# Mutating a nanobody against a Poribacteria PTS EIIA type-2 domain-containing protein

Target sequence: MNLSEALMAGGIKELSSSEKYGAINELIELADQKGLLNDKAKFKEAVVNRERQQSTGLENGVAVPHALSEGVREVFACLGISKDGVEFQTLDGKPAKLIFLIGAPPAMNTDYLSVLSKVARMFIRPEMRRKVLEAPSPEDVMRIIKEEELRMSGGVLFR

Starting nanobody (numbered sequentially, not by an antibody scheme): QVQLVESGGGLVQTGGSLRLSCAASGRTPIIRAMGWFRQAPGKEREFVSSIEWSDDSTFYANSVKGRFTISRDNAKNTVYLQMNSLKAEDTAVYYCAASVFGGVGYDSPIMYHYWGQGTQVTVSS

All structures and binding effects here come from computation rather than experiment.

## Gly105 to Met

Once Gly105 to Met was introduced, the nanobody became a far weaker predicted binder. This CDR3 glycine had only grazed target Leu113, and the mutant could not be placed reliably. The loop may have needed glycine's small size or backbone freedom.

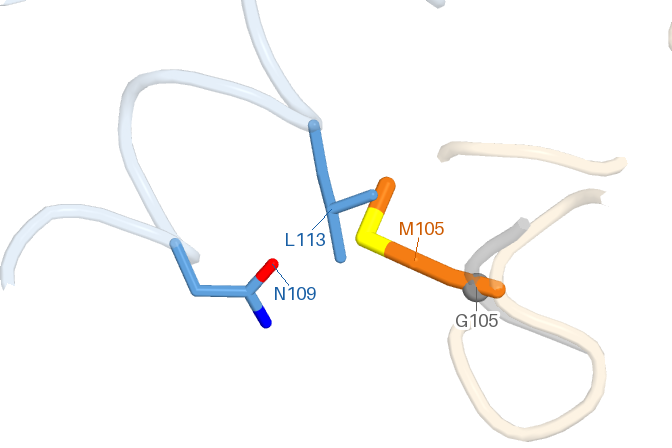
Gly105 (gray) to Met (orange), laid onto the earlier pose, with target Asn109 and Leu113 (blue). These views use one predicted model apiece and draw its polar contacts as dashes; a bond that most other predictions lack is treated as absent in the text.

## Arg27 to Tyr, Pro29 to Trp, Tyr112 to Leu

Relative to the starting design, this triple mutant was predicted to bind far worse. In CDR1, Arg27 had formed a salt bridge with target Glu59, while Pro29 made only slight contact. In CDR3, the Tyr112 backbone had hydrogen-bonded to target Arg121. No trustworthy complex emerged, and the three effects could not be separated.

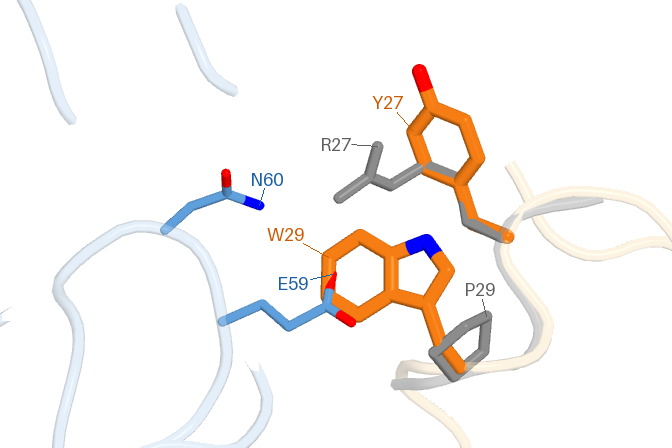
Pro29 to Trp and Arg27 to Tyr, laid onto the earlier pose, with target Glu59 and Asn60.

## His113 to Leu

Mutating His113 to Leu greatly enhanced predicted binding. Both versions of this CDR3 residue packed against target Ala120 and Arg121, on a helix. Since the partners stayed the same, nonpolar leucine probably suited alanine's methyl group and arginine's hydrocarbon stem better than polar histidine had. This became the best design so far.

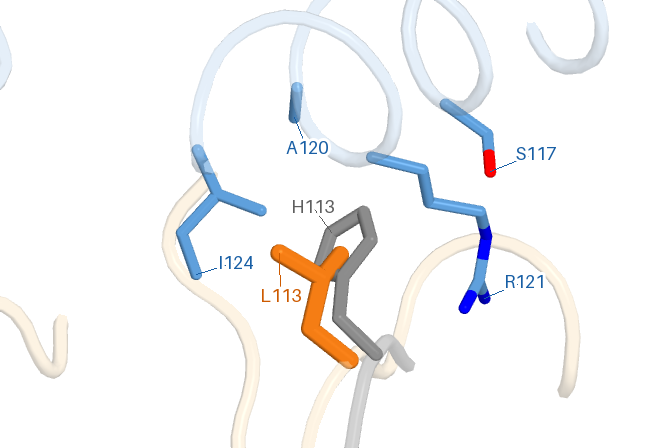
His113 to Leu, with target Ser117, Ala120, Arg121 and Ile124.

## Tyr112 to Arg

The computed affinity with Tyr112 to Arg fell far below that of the best design so far. Tyrosine had bonded to target Arg121 through its backbone, which arginine could also do, yet the mutant's placement was uncertain. That contact did not explain the loss; perhaps the aromatic ring had supported CDR3's shape.

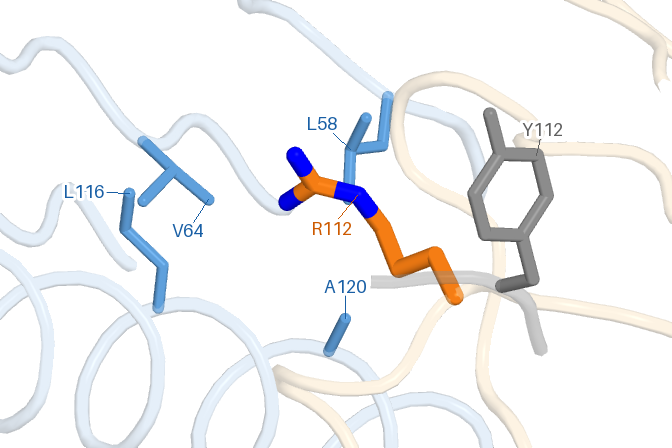
Tyr112 to Arg, laid onto the earlier pose, with target Leu58, Val64, Leu116 and Ala120.

## Arg27 to Tyr, Gly102 to Ser, Leu113 to Phe

Under these three mutations, modelled binding was far worse. They altered the residues that had paired with target Glu59, hydrogen-bonded to Arg50, and rested against Ala120 and Arg121. With no dependable structure, any of them could have been responsible.

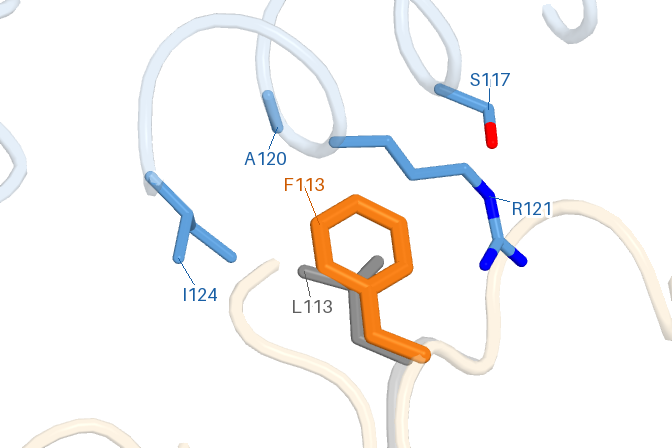
Leu113 to Phe, with target Ser117, Ala120, Arg121 and Ile124.

## Leu113 to Asn

For the Leu113 to Asn mutant, predicted binding deteriorated sharply. Asparagine scarcely reached target Ala120, and binder Ile110 and Tyr112 lost their backbone hydrogen bonds to target Arg121. New packing of binder Val100 against target Leu58 did not compensate. Asparagine is near leucine in size but polar, which suggested that this site favored hydrophobicity.

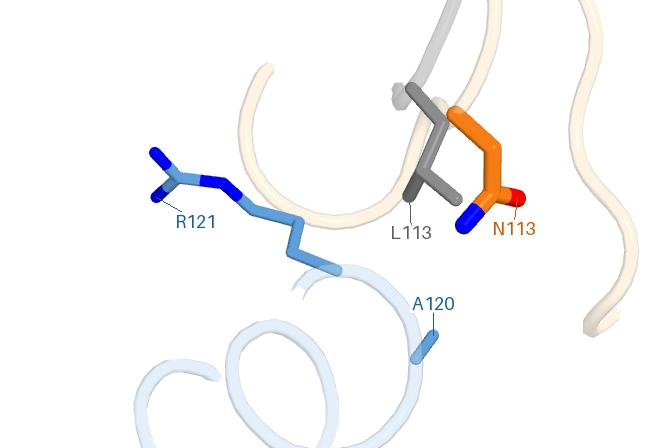
Leu113 to Asn, with target Ala120 and Arg121.

## Val100 to Leu, Ile110 to Glu, Met111 to Tyr

Once these CDR3 mutations were introduced, the nanobody was expected to bind far more weakly. Leu100 gained packing against target Leu58, but Tyr111 lost methionine's contact with target Leu116. Glu110 packed against target Leu113 instead of Ser114 and lost the backbone bond to Arg121. A charge and a rigid ring may have fitted this helix poorly, though neither was tested alone.

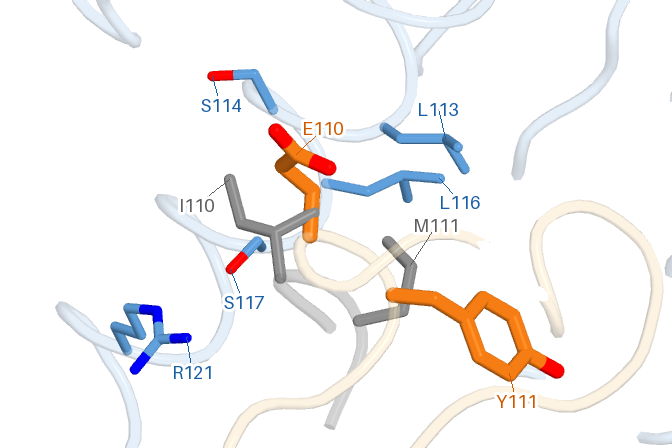
Ile110 to Glu and Met111 to Tyr, with target Leu113, Ser114, Leu116, Ser117 and Arg121.

## Arg27 to Tyr

Relative to the best design so far, Arg27 to Tyr alone was predicted to bind far worse. The salt bridge to target Glu59 gave way to a glancing contact, as neutral tyrosine cannot offer an opposite charge. This loss might have sufficed to undermine both earlier mutants that contained it.

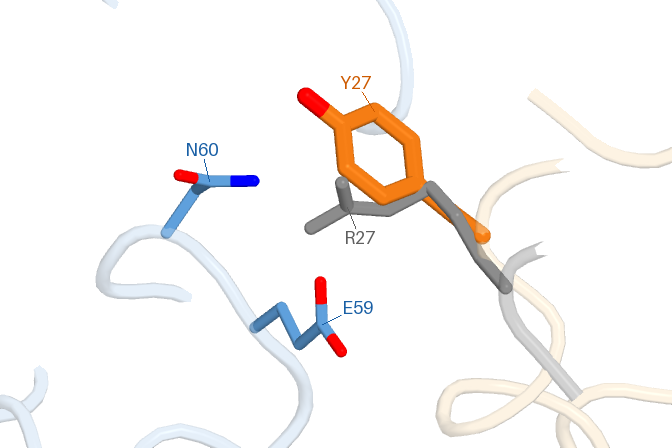
Arg27 to Tyr, with target Glu59 and Asn60.

## Pro109 to Glu

Mutating Pro109 to Glu enhanced computed binding. Both residues at this CDR3 position only skimmed target Arg121, so direct contacts did not explain the gain. Longer-range attraction to the arginine, or a less constrained backbone, may have helped. Glu109 was carried forward alongside Leu113.

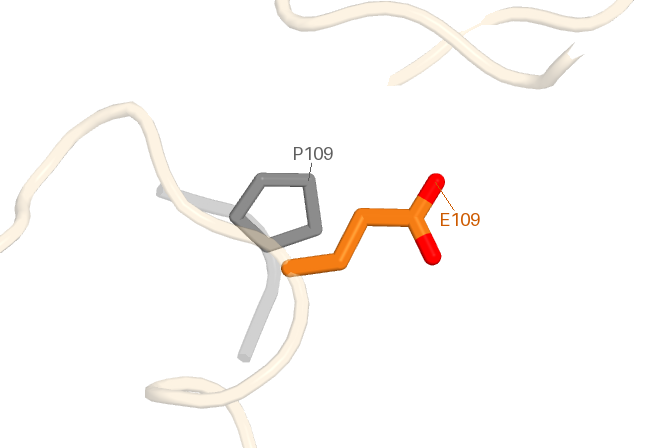
Pro109 to Glu, with no target residue close enough to be drawn.

## Arg27 to Glu, Arg32 to Leu, Leu113 to Thr

The predicted affinity of this combination trailed far behind that of the best design so far. In CDR1, Arg32 had hydrogen-bonded to target Gln54 and the Ser55 backbone, which a leucine side chain cannot do. Glu27 reversed the charge facing target Glu59, and Thr113 offered less nonpolar surface. Each was a plausible cause, but the binding geometry remained unresolved.

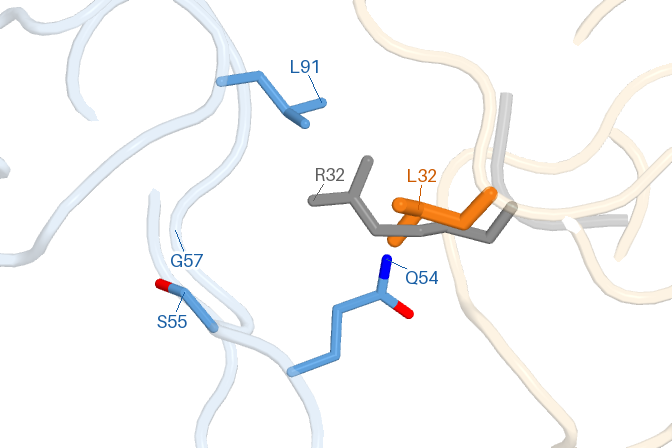
Arg32 to Leu, with target Gln54, Ser55, Gly57 and Leu91.

## Arg32 to Gln

Under Arg32 to Gln, modelled binding was essentially unaffected. Glutamine still lay against target Gln54 but lost arginine's hydrogen bonds and its contact with target Leu91. Binder Phe101 gained packing against target His66, possibly offsetting those losses. Arg32 stayed.

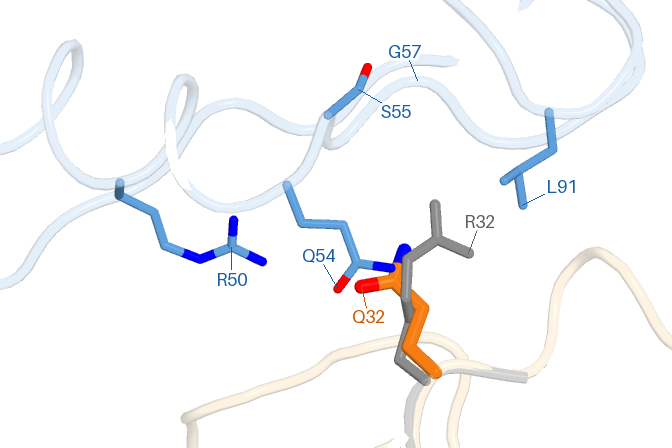
Arg32 to Gln, with target Gln54, Ser55 and Leu91 among its neighbors.

## Phe101 to Leu, Gly102 to Asn, Val104 to Thr

For this CDR3 mutant, predicted binding remained about the same. Leu101 kept contact with target Val64 but traded Leu116 and Ala120 for Thr56 and His66. Asn102 hydrogen-bonded to target Arg50 and Gln54, and Thr104 to target Arg50 and His66. New hydrogen bonds replace bonds to water, so their net benefit may only have balanced the lost aromatic packing. These mutations were not kept.

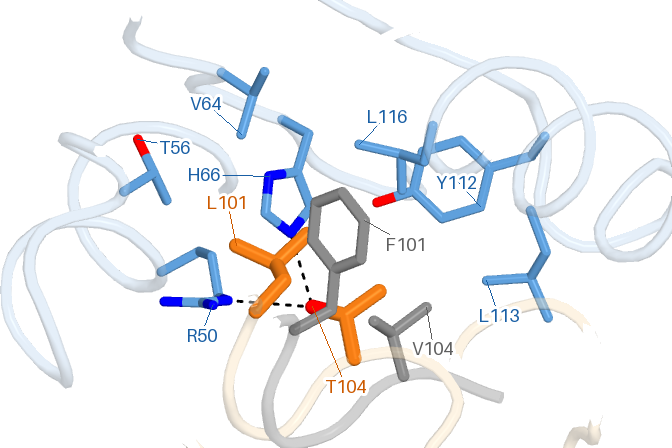
Phe101 to Leu and Val104 to Thr, with target residues including Arg50, Thr56, Val64 and His66.

## Arg27 to Gln, Gly105 to Arg, Leu113 to Ile

Once these three mutations were made, the nanobody became a far weaker binder in the model. Gln27 removed the charge that paired with target Glu59, Arg105 added bulk, and Ile113 moved a side-chain branch nearer the backbone. No convincing complex was found, and the cause could not be singled out.

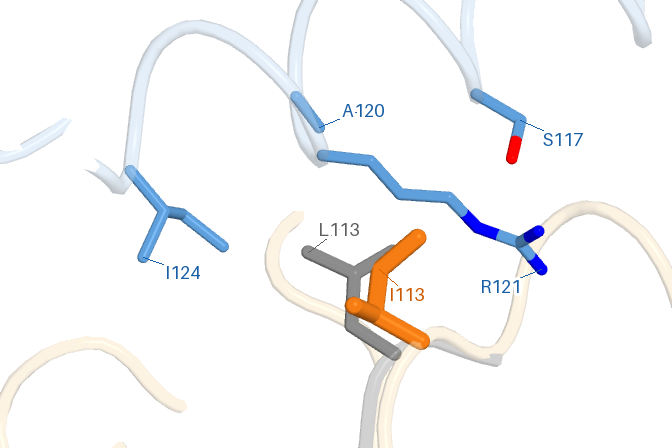
Leu113 to Ile, with target Ser117, Ala120, Arg121 and Ile124.

## Leu113 to Tyr

Compared with the best design so far, Leu113 to Tyr was expected to bind far worse. Tyrosine retained packing against target Ala120 and Arg121 and even reached Ile124, but binder Ile110 lost its backbone hydrogen bond to target Ser117. The larger ring may have nudged the loop out of alignment with the helix.

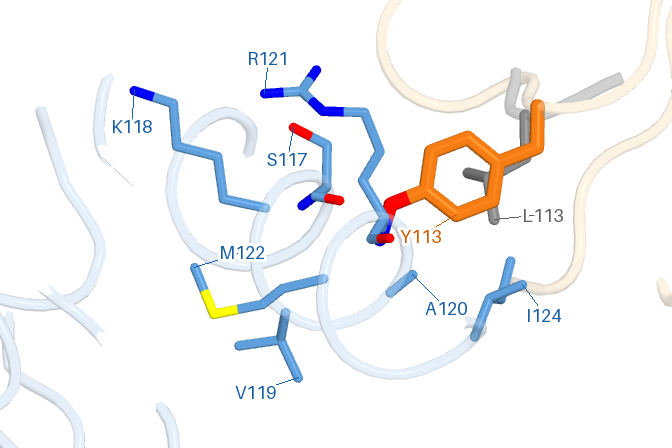
Leu113 to Tyr, with target residues including Ser117, Ala120, Arg121 and Ile124.

## Arg32 to Lys, Ser54 to Ile, Tyr114 to Trp

Together, these mutations enhanced predicted binding. Lys32 hydrogen-bonded to the backbone of target Ser55 and Gly57 and kept the Leu91 contact. Two marginal contacts became closer packing: Ile54, in CDR2, against target Gln54, and Trp114, in CDR3, against target Ile124. Binder Ile30 also met Ile124. Covering that hydrophobic residue may have helped, but the gain belonged to the set, and all three were carried forward.

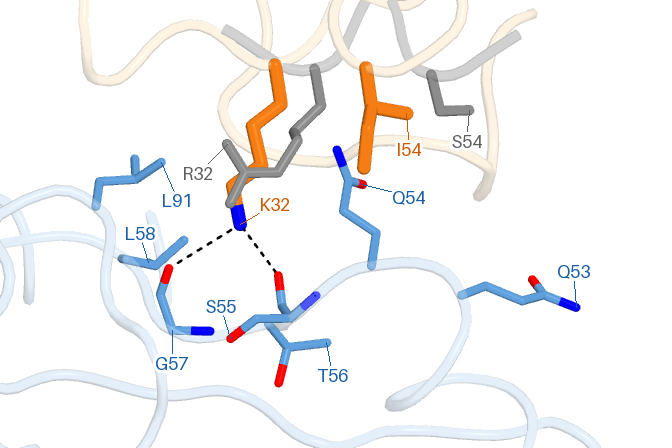
Arg32 to Lys and Ser54 to Ile, with target residues including Gln54, Ser55, Gly57 and Leu91.

## Ile54 to Ser

The computed affinity after reverting Ile54 to Ser roughly equalled that of the best design so far. Serine also packed against target Gln54, now joined by binder Lys32. The preceding gain therefore probably came from Lys32, Trp114 or both. Ile54 was retained.

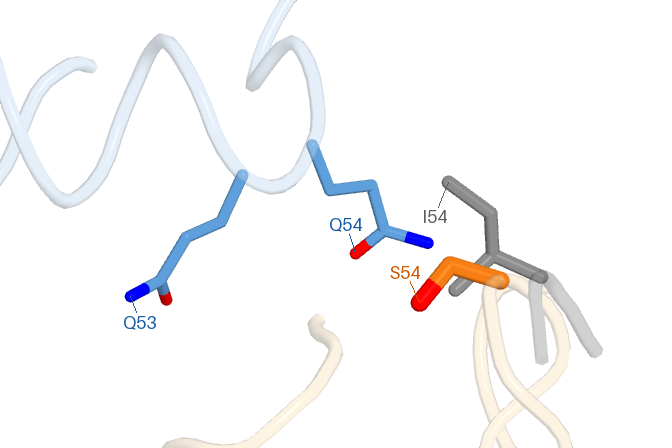
Ile54 to Ser, with target Gln53 and Gln54.

## Val104 to Asn

Under Val104 to Asn, predicted binding was worse. Valine had lightly touched target His66, Tyr112, Leu113 and Leu116. Asparagine hydrogen-bonded to target Asn109, but binder Val100 and Ile110 lost packing against target Leu58 and Ser117, respectively, and Gly102 lost its bond to target Arg50. One new bond apparently came at the cost of CDR3's wider fit, and Val104 stayed.

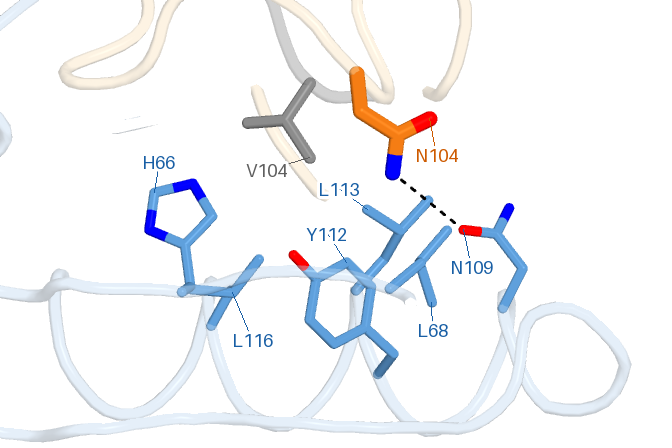
Val104 to Asn, with target residues including His66, Asn109, Tyr112 and Leu113.

## The final design and what the target wants

The best design overall carried Arg32 to Lys, Ser54 to Ile, Pro109 to Glu, His113 to Leu and Tyr114 to Trp. It was predicted to bind far better than the start, with a confidently modelled interface.

Final sequence: QVQLVESGGGLVQTGGSLRLSCAASGRTPIIKAMGWFRQAPGKEREFVSSIEWIDDSTFYANSVKGRFTISRDNAKNTVYLQMNSLKAEDTAVYYCAASVFGGVGYDSEIMYLWWGQGTQVTVSS

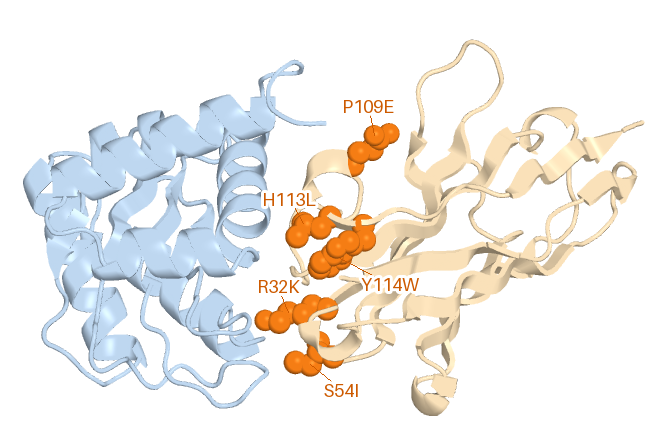
The final complex, with the target pale blue, the binder pale orange and the mutated side chains as orange spheres.

The predictions favored two features most clearly: a positive Arg27 opposite target Glu59, and a medium-sized, nonpolar Leu113 against target Ala120 and Arg121. Hydrophobic binder Phe101, Ile110 and Met111 lined the same helix, while backbone hydrogen bonds from Ile110 and Tyr112 tied CDR3 to it. Glu109 was favored over proline, as was the set containing Lys32 and Trp114. Position 54 accepted serine or isoleucine, and position 32 tolerated glutamine.

The predictions argued against removing the charge at binder position 27, placing polar or bulky residues at 113, or introducing Asn104, Met105 or Arg112. They favored preserving CDR3's backbone hydrogen bonds over adding contacts that disturbed them.